The target is the helix-turn-helix conjugative transposon-like domain-containing protein from Enterococcus.

Target sequence: MISVWRKYEMKSLVELVILVQKDDEEAFAQIVNKFKPLLIKESCRNGSFDEDCYQECMIRLYLALKKFEIRE

Starting nanobody, numbered sequentially along the chain: EVQLVESGGGLVQPGRSLTLSCAASGFTSSDSVMGWYRQAPGKQRELVAAILGGFKIYADSVKGRFTISRDNAKNSIYLQMNSLRPEDTALYYCARTEARPRGGPLPVWGQGTQVTVSS

Predicted structure:
Amino acid sequence: MISVWRKYEMKSLVELVILVQKDDEEAFAQIVNKFKPLLIKESCRNGSFDEDCYQECMIRLYLALKKFEIRE
Amino acid sequence: EVQLVESGGGLVQPGRSLTLSCAASGFTSSDSVMGWYRQAPGKQRELVAAILGGFKIYADSVKGRFTISRDNAKNSIYLQMNSLRPEDTALYYCARTEARPRGGPLPVWGQGTQVTVSS
């Protein structure tokens, strides 16, 4: 896990989205890591549902990335 | 119409293996998020594994033991279950989750196939 950003070694968010749209599994993993705090926050309801909500949020994120329209 | 048909369940002893199959019809499974869920008596249905394009996710309790796979030519997904434990006993469902623009929140479920792990 990269705890500190390494700008020169990491792909831009746009590049990662393009790769996810081509079913690149490493690109999706990197996006998940970038958004992990948000995914965790969205998965905390009443304190009890943790993994099911988190996994559902990952599925929703994946589906949203597949449909994202990249301009330019 | 859209259908999912599971097979491969059964009664096995702890430590043994099973392979579950899910045949999809009425849609192209590679266009959807496909997954395996399970529900034990008295518990909520939980995700076991899912395929998101090339990315696979697993419940922590099955990582290293279960493998999800997809055969696009057969429009099918599989769950290879190794090192089965009594706590894996459940009704296993194949499911499809669609992209949001289709509007409906209705995943398509199969009828389920029972897996019982008992000595």

All complexes here are modeled, so both structures and binding outcomes are predictions rather than measurements.

## Design 1: positions 52 and 99

Mutating the binder's leucine 52 to isoleucine and alanine 99 to leucine has an unfavorable predicted effect on binding. In the starting nanobody, Leu52 in CDR2 rests against target Phe28, Ile59 and Tyr62, while Ala99 in CDR3 meets target Leu63. The variant cannot be placed reliably, and neither mutation can be blamed separately. The start remains the parent, the design on which the next mutations are made.

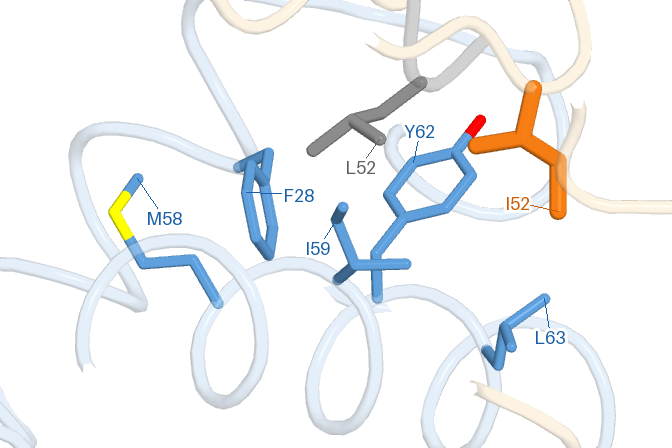
Leucine 52 to isoleucine, with the old side chain in gray, the new one in orange, and target Phe28, Met58, Ile59, Tyr62 and Leu63 in blue. Each close-up shows one of several predicted models, with close polar atoms joined by dashes; the text goes by what most predictions agree on, which may be fewer bonds.

## Design 2: position 53

With glycine 53 to glutamate in CDR2, the binder is expected to bind less avidly. The parent's Gly53 hydrogen-bonds through its backbone to target Tyr62, whereas the variant has no dependable binding geometry. Such a close backbone approach may leave little room for a side chain.

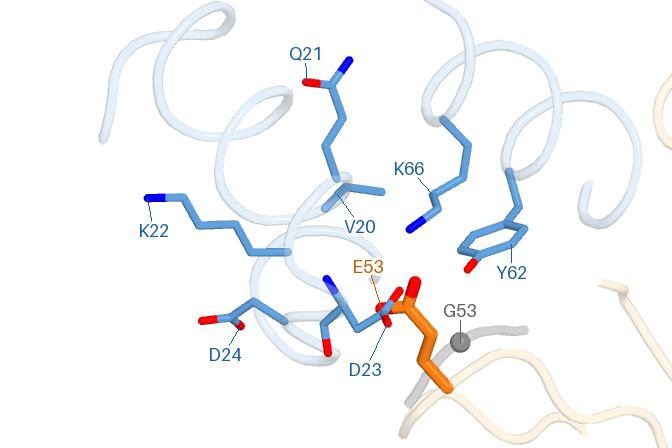
Glycine 53 to glutamate, overlaid on the parent's pose, near target Asp23, Tyr62 and Lys66.

## Design 3: position 97

This design tries threonine 97 to isoleucine in CDR3; binding rises, per the model. Thr97 only grazes target Ile59 and Leu63. Ile97 packs against Ile59, and binder Pro105 gains contacts with target Ile59 and Arg60. Isoleucine keeps threonine's branched shape but is larger and nonpolar, which probably suits this hydrophobic helix face. This design becomes the parent.

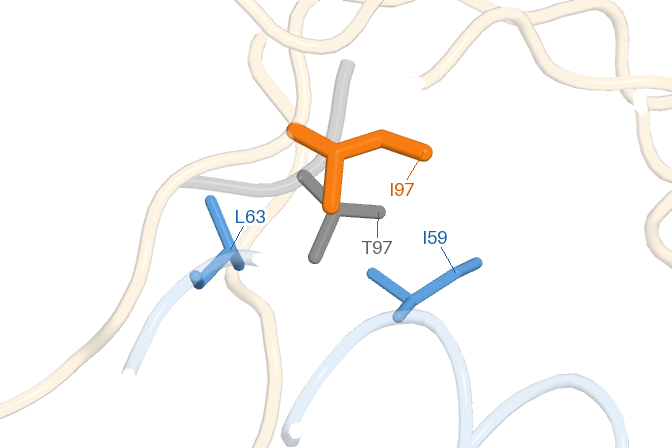
Threonine 97 to isoleucine, with target Ile59 and Leu63.

## Design 4: positions 53 and 58

The binder is modified through glycine 53 to proline and tyrosine 58 to isoleucine, and its predicted affinity falls. In the parent, both CDR2 residues make backbone hydrogen bonds, Gly53 to target Tyr62 and Tyr58 to target Gln55. The variant's placement is uncertain. Proline restricts the backbone and could distort the loop, but its effect cannot be separated from that of Ile58.

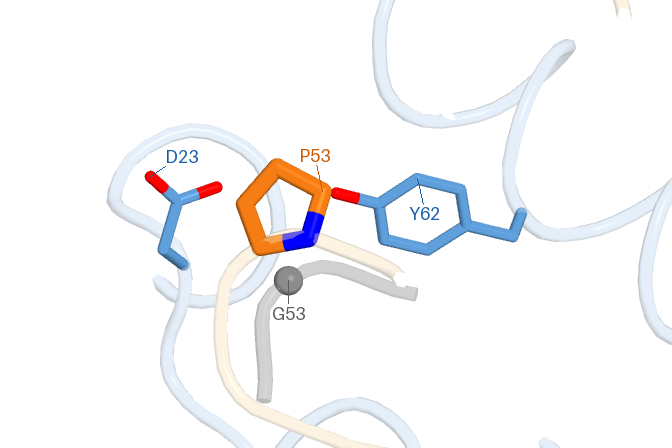
Glycine 53 to proline, with target Asp23 and Tyr62.

## Design 5: position 52

The leucine 52 to tryptophan variant, modeled against the target, shows a large loss in affinity. Leucine fits among target Phe28, Ile59 and Tyr62, and with tryptophan no convincing complex emerges. Hydrophobicity alone seems insufficient here, and the indole ring is probably too bulky for the space.

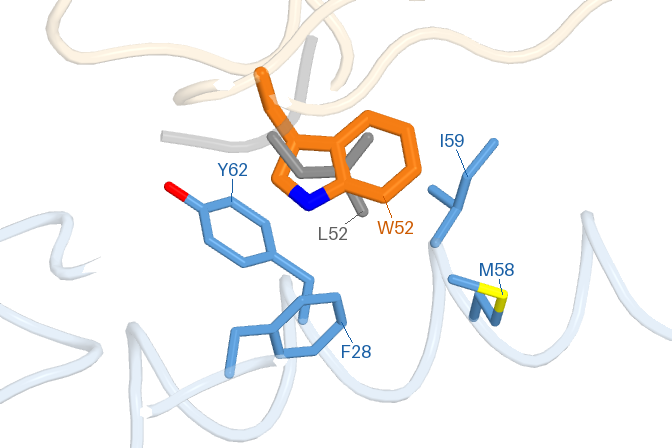
Leucine 52 to tryptophan, among target Phe28, Met58, Ile59 and Tyr62.

## Design 6: position 102

As for arginine 102 to glycine in CDR3, predicted binding stays about the same. Neither residue holds a stable contact with the target, so the arginine appears to contribute little. Binder Val33 loses its contact with target Leu63 at no evident cost. The mutation is not carried forward.

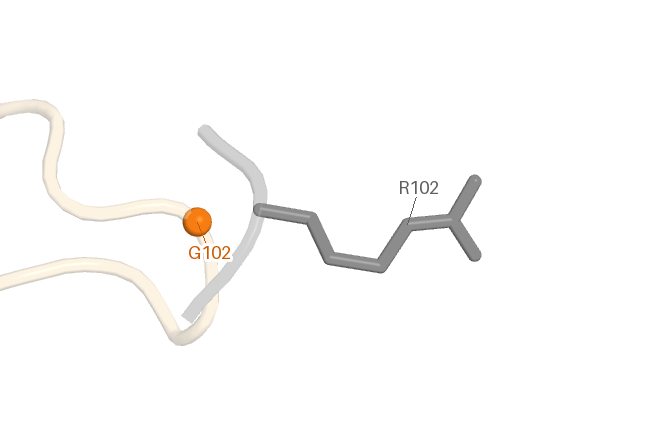
Arginine 102 to glycine, with no target residue near enough to draw.

## Design 7: position 55

The computed effect of phenylalanine 55 to tryptophan in CDR2 is unfavorable for binding. The parent's Phe55 lies against target Phe28, Ala29 and Met58, a nonpolar patch well suited to an aromatic ring. The variant has no well-defined position on the target, possibly because the fused double ring is too wide for that patch.

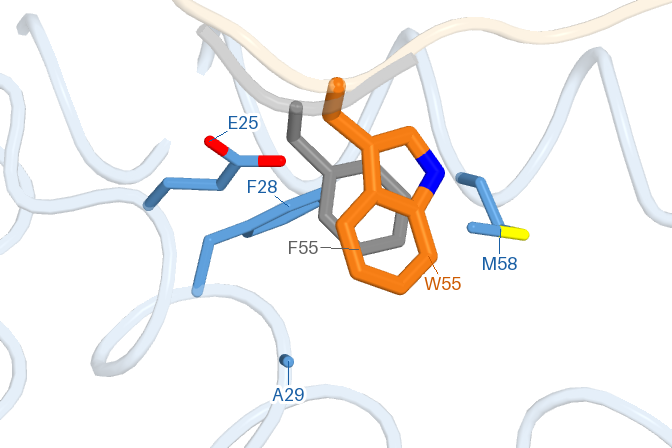
Phenylalanine 55 to tryptophan, with target Glu25, Phe28, Ala29 and Met58.

## Design 8: position 52

With leucine 52 to asparagine, the prediction is that the binder binds far less avidly. Leucine's packing against target Phe28, Ile59 and Tyr62 gives way to an unreliable model of the complex. Asparagine is roughly similar in shape, so polarity is the likely problem: burying an amide among hydrophobic side chains costs it hydrogen bonds to water.

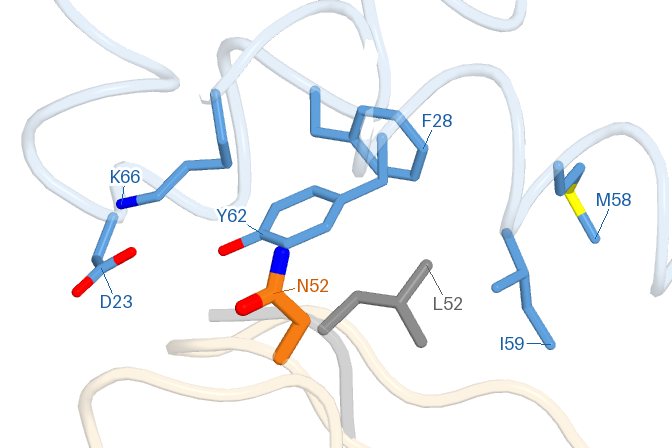
Leucine 52 to asparagine, overlaid on the parent's pose, near target Phe28, Met58, Ile59 and Tyr62.

## Design 9: position 104

This design tries glycine 104 to glutamine in CDR3; modeled binding holds roughly steady. Gly104 just brushes target Glu56 and Arg60, and Gln104 makes only glancing contact with Glu56. This peripheral position seems to accept a longer polar side chain without benefiting from it. The parent keeps its glycine.

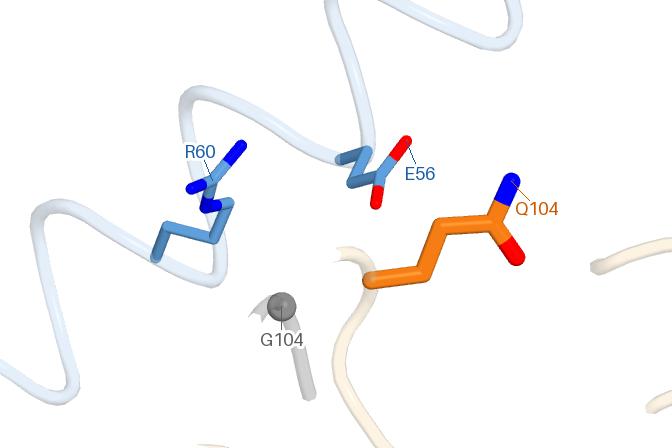
Glycine 104 to glutamine, with target Glu56 and Arg60.

## Design 10: position 53

The binder is modified through glycine 53 to threonine, and its computed affinity falls sharply. The parent has the backbone hydrogen bond to target Tyr62, but the variant cannot be positioned with confidence. Glutamate also does worse here, as does the design containing proline, which suggests that the loop needs glycine's small size or its backbone freedom.

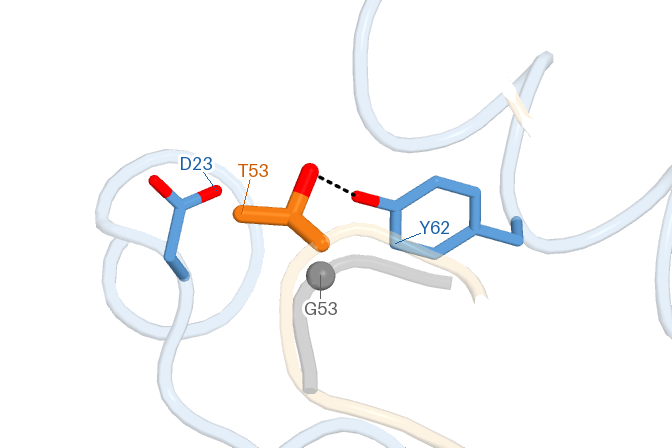
Glycine 53 to threonine, beside target Asp23 and Tyr62.

## Design 11: positions 55 and 59

The variant combining phenylalanine 55 to tyrosine and alanine 59 to histidine, both in CDR2, shows a predicted gain in affinity. Tyr55 preserves the ring's contacts with target Phe28, Ala29 and Met58. Binder Ala59 scarcely reaches target Gln55, whereas His59 lies against target Glu51, a reasonable neighbor for a polar imidazole ring. That new contact may help, but the tyrosine could also contribute, and neither is tested alone. Both pass into the new parent.

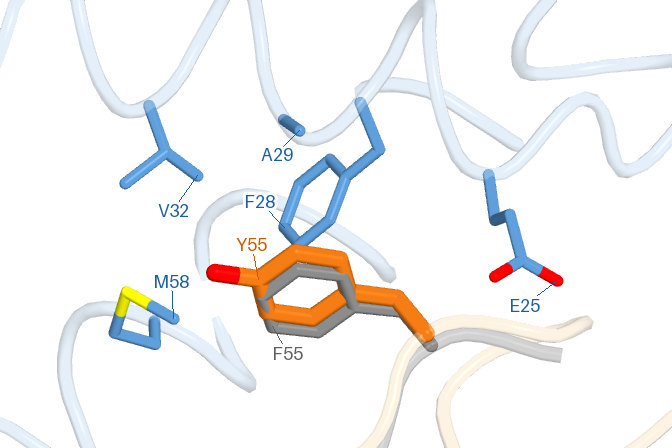
Phenylalanine 55 to tyrosine, with target Glu25, Phe28, Ala29, Val32 and Met58.

## Design 12: position 97

For isoleucine 97 to tyrosine, computed binding stays about where it is. Tyr97 retains the contact with target Ile59, reaches Leu63 and hydrogen-bonds to Glu56. Binder Asp31 also gains a salt bridge with target Lys66. However, binder Ala99 loses target Leu63, and binder Pro105 trades target Glu56 and Ile59 for Leu63. The gains and losses plausibly cancel, and the parent keeps Ile97.

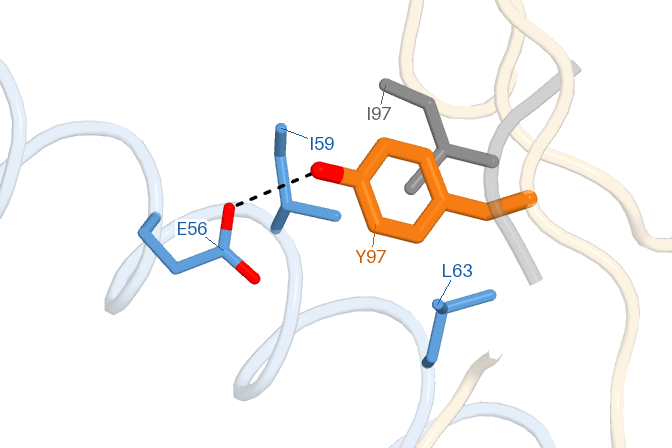
Isoleucine 97 to tyrosine, with target Glu56, Ile59 and Leu63.

## Design 13: position 33

The predicted effect of valine 33 to phenylalanine in CDR1 is strongly unfavorable for binding. In the parent, Val33 sits against target Tyr62 and Leu63; the variant yields no trustworthy arrangement of the two proteins. The compact valine probably fills the available space, so a phenyl ring would push the surfaces apart.

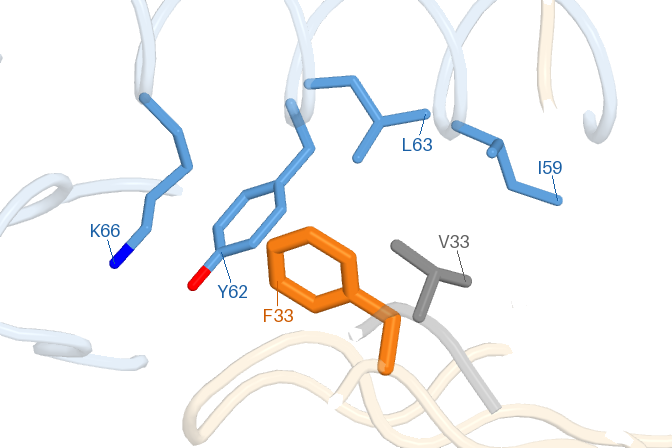
Valine 33 to phenylalanine, with target Ile59, Tyr62, Leu63 and Lys66.

## Design 14: position 52

With leucine 52 to isoleucine, now on its own, the binder is expected to bind far less avidly. No credible interface replaces leucine's contacts with target Phe28, Ile59 and Tyr62. The two residues are equal in size and both hydrophobic, but isoleucine branches nearer the backbone. Taken with tryptophan and asparagine, this suggests a site that selects for both shape and nonpolar character.

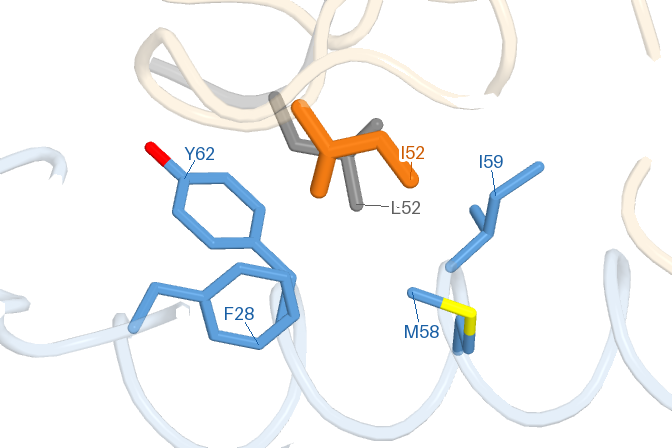
Leucine 52 to isoleucine, among target Phe28, Met58, Ile59 and Tyr62.

## Design 15: position 107

This design tries proline 107 to arginine in CDR3; binding rises in the model. Pro107 has no consistent contact with the target, while Arg107 forms a salt bridge with target Glu56. Other contacts shift too: binder Ala99 gains target Lys67, binder Pro105 moves from target Glu56 and Ile59 to Leu63, and binder Ile57 loses target Ile59. The charge pairing is the likeliest benefit, although removing proline may also let the loop settle differently. This design becomes the parent.

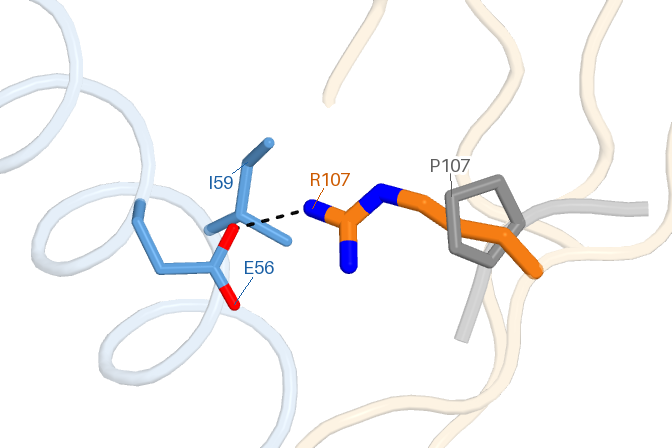
Proline 107 to arginine, with target Glu56 and Ile59.

## Design 16: positions 52 and 55

The binder is modified through leucine 52 to asparagine and tyrosine 55 to phenylalanine, and its predicted affinity falls steeply. In the parent, Leu52 contacts target Phe28, Ile59 and Tyr62, and Tyr55 covers target Phe28, Ala29 and Met58. How the variant would sit is unresolved. Asn52 is the probable cause, since it produces a large loss by itself in design 8, whereas earlier parents accommodate Phe55.

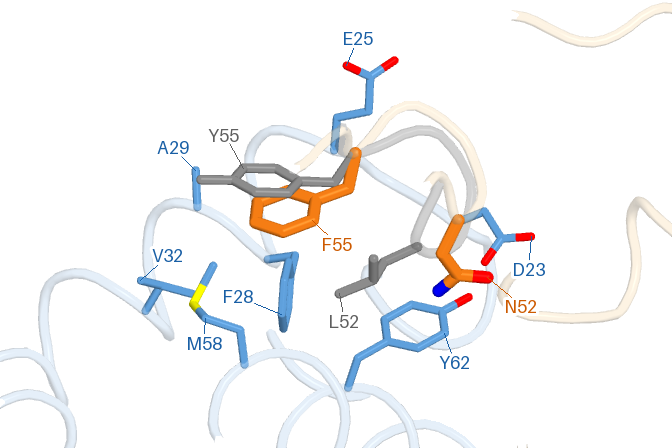
Tyrosine 55 to phenylalanine and leucine 52 to asparagine, overlaid on the parent's pose, near target Phe28, Ala29, Met58 and Tyr62.

## The best design and what the predictions favor

Design 15 is the best overall, with predicted binding far better than that of the start and an interface modeled with moderate confidence. It carries phenylalanine 55 to tyrosine, alanine 59 to histidine, threonine 97 to isoleucine and proline 107 to arginine.

Final sequence: EVQLVESGGGLVQPGRSLTLSCAASGFTSSDSVMGWYRQAPGKQRELVAAILGGYKIYHDSVKGRFTISRDNAKNSIYLQMNSLRPEDTALYYCARIEARPRGGPLRVWGQGTQVTVSS

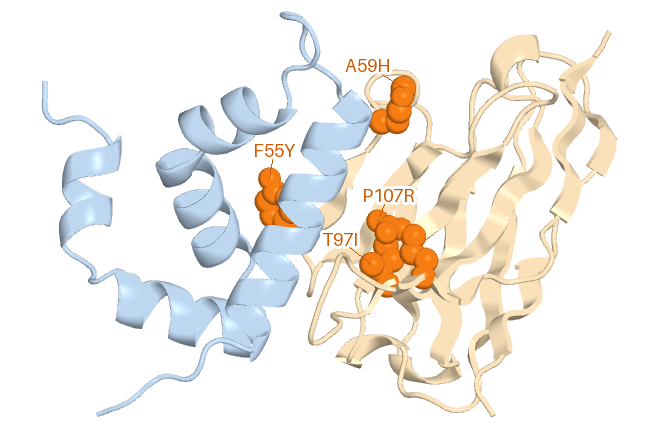
The final complex, with the target in pale blue, the binder in pale orange and the side chains that differ from the start as orange spheres.

The predictions favor a close, nonpolar fit to the helical surface formed by target Phe28, Ala29, Met58, Ile59, Tyr62 and Leu63. On the binder, that means leucine at 52, a compact valine at 33, a single aromatic ring at 55, and glycine at 53 with its backbone bonded to target Tyr62. Position 97 favors a larger, more hydrophobic residue than threonine, with isoleucine and tyrosine about equal.

Around this core, the predictions favor partners for the target's acidic residues: binder Arg107 for Glu56, and possibly binder His59, tested only alongside Tyr55, for Glu51. Binder Glu46 and Asp60 remain near the like charges of target Asp52 and Glu51, respectively, and mutations there are untested. The mutations tried at binder positions 102 and 104 make little difference.

The changes to avoid, on these predictions, are a bulky ring at 33, tryptophan at 55, a side chain at 53, and replacement of Leu52, even by its isomer isoleucine.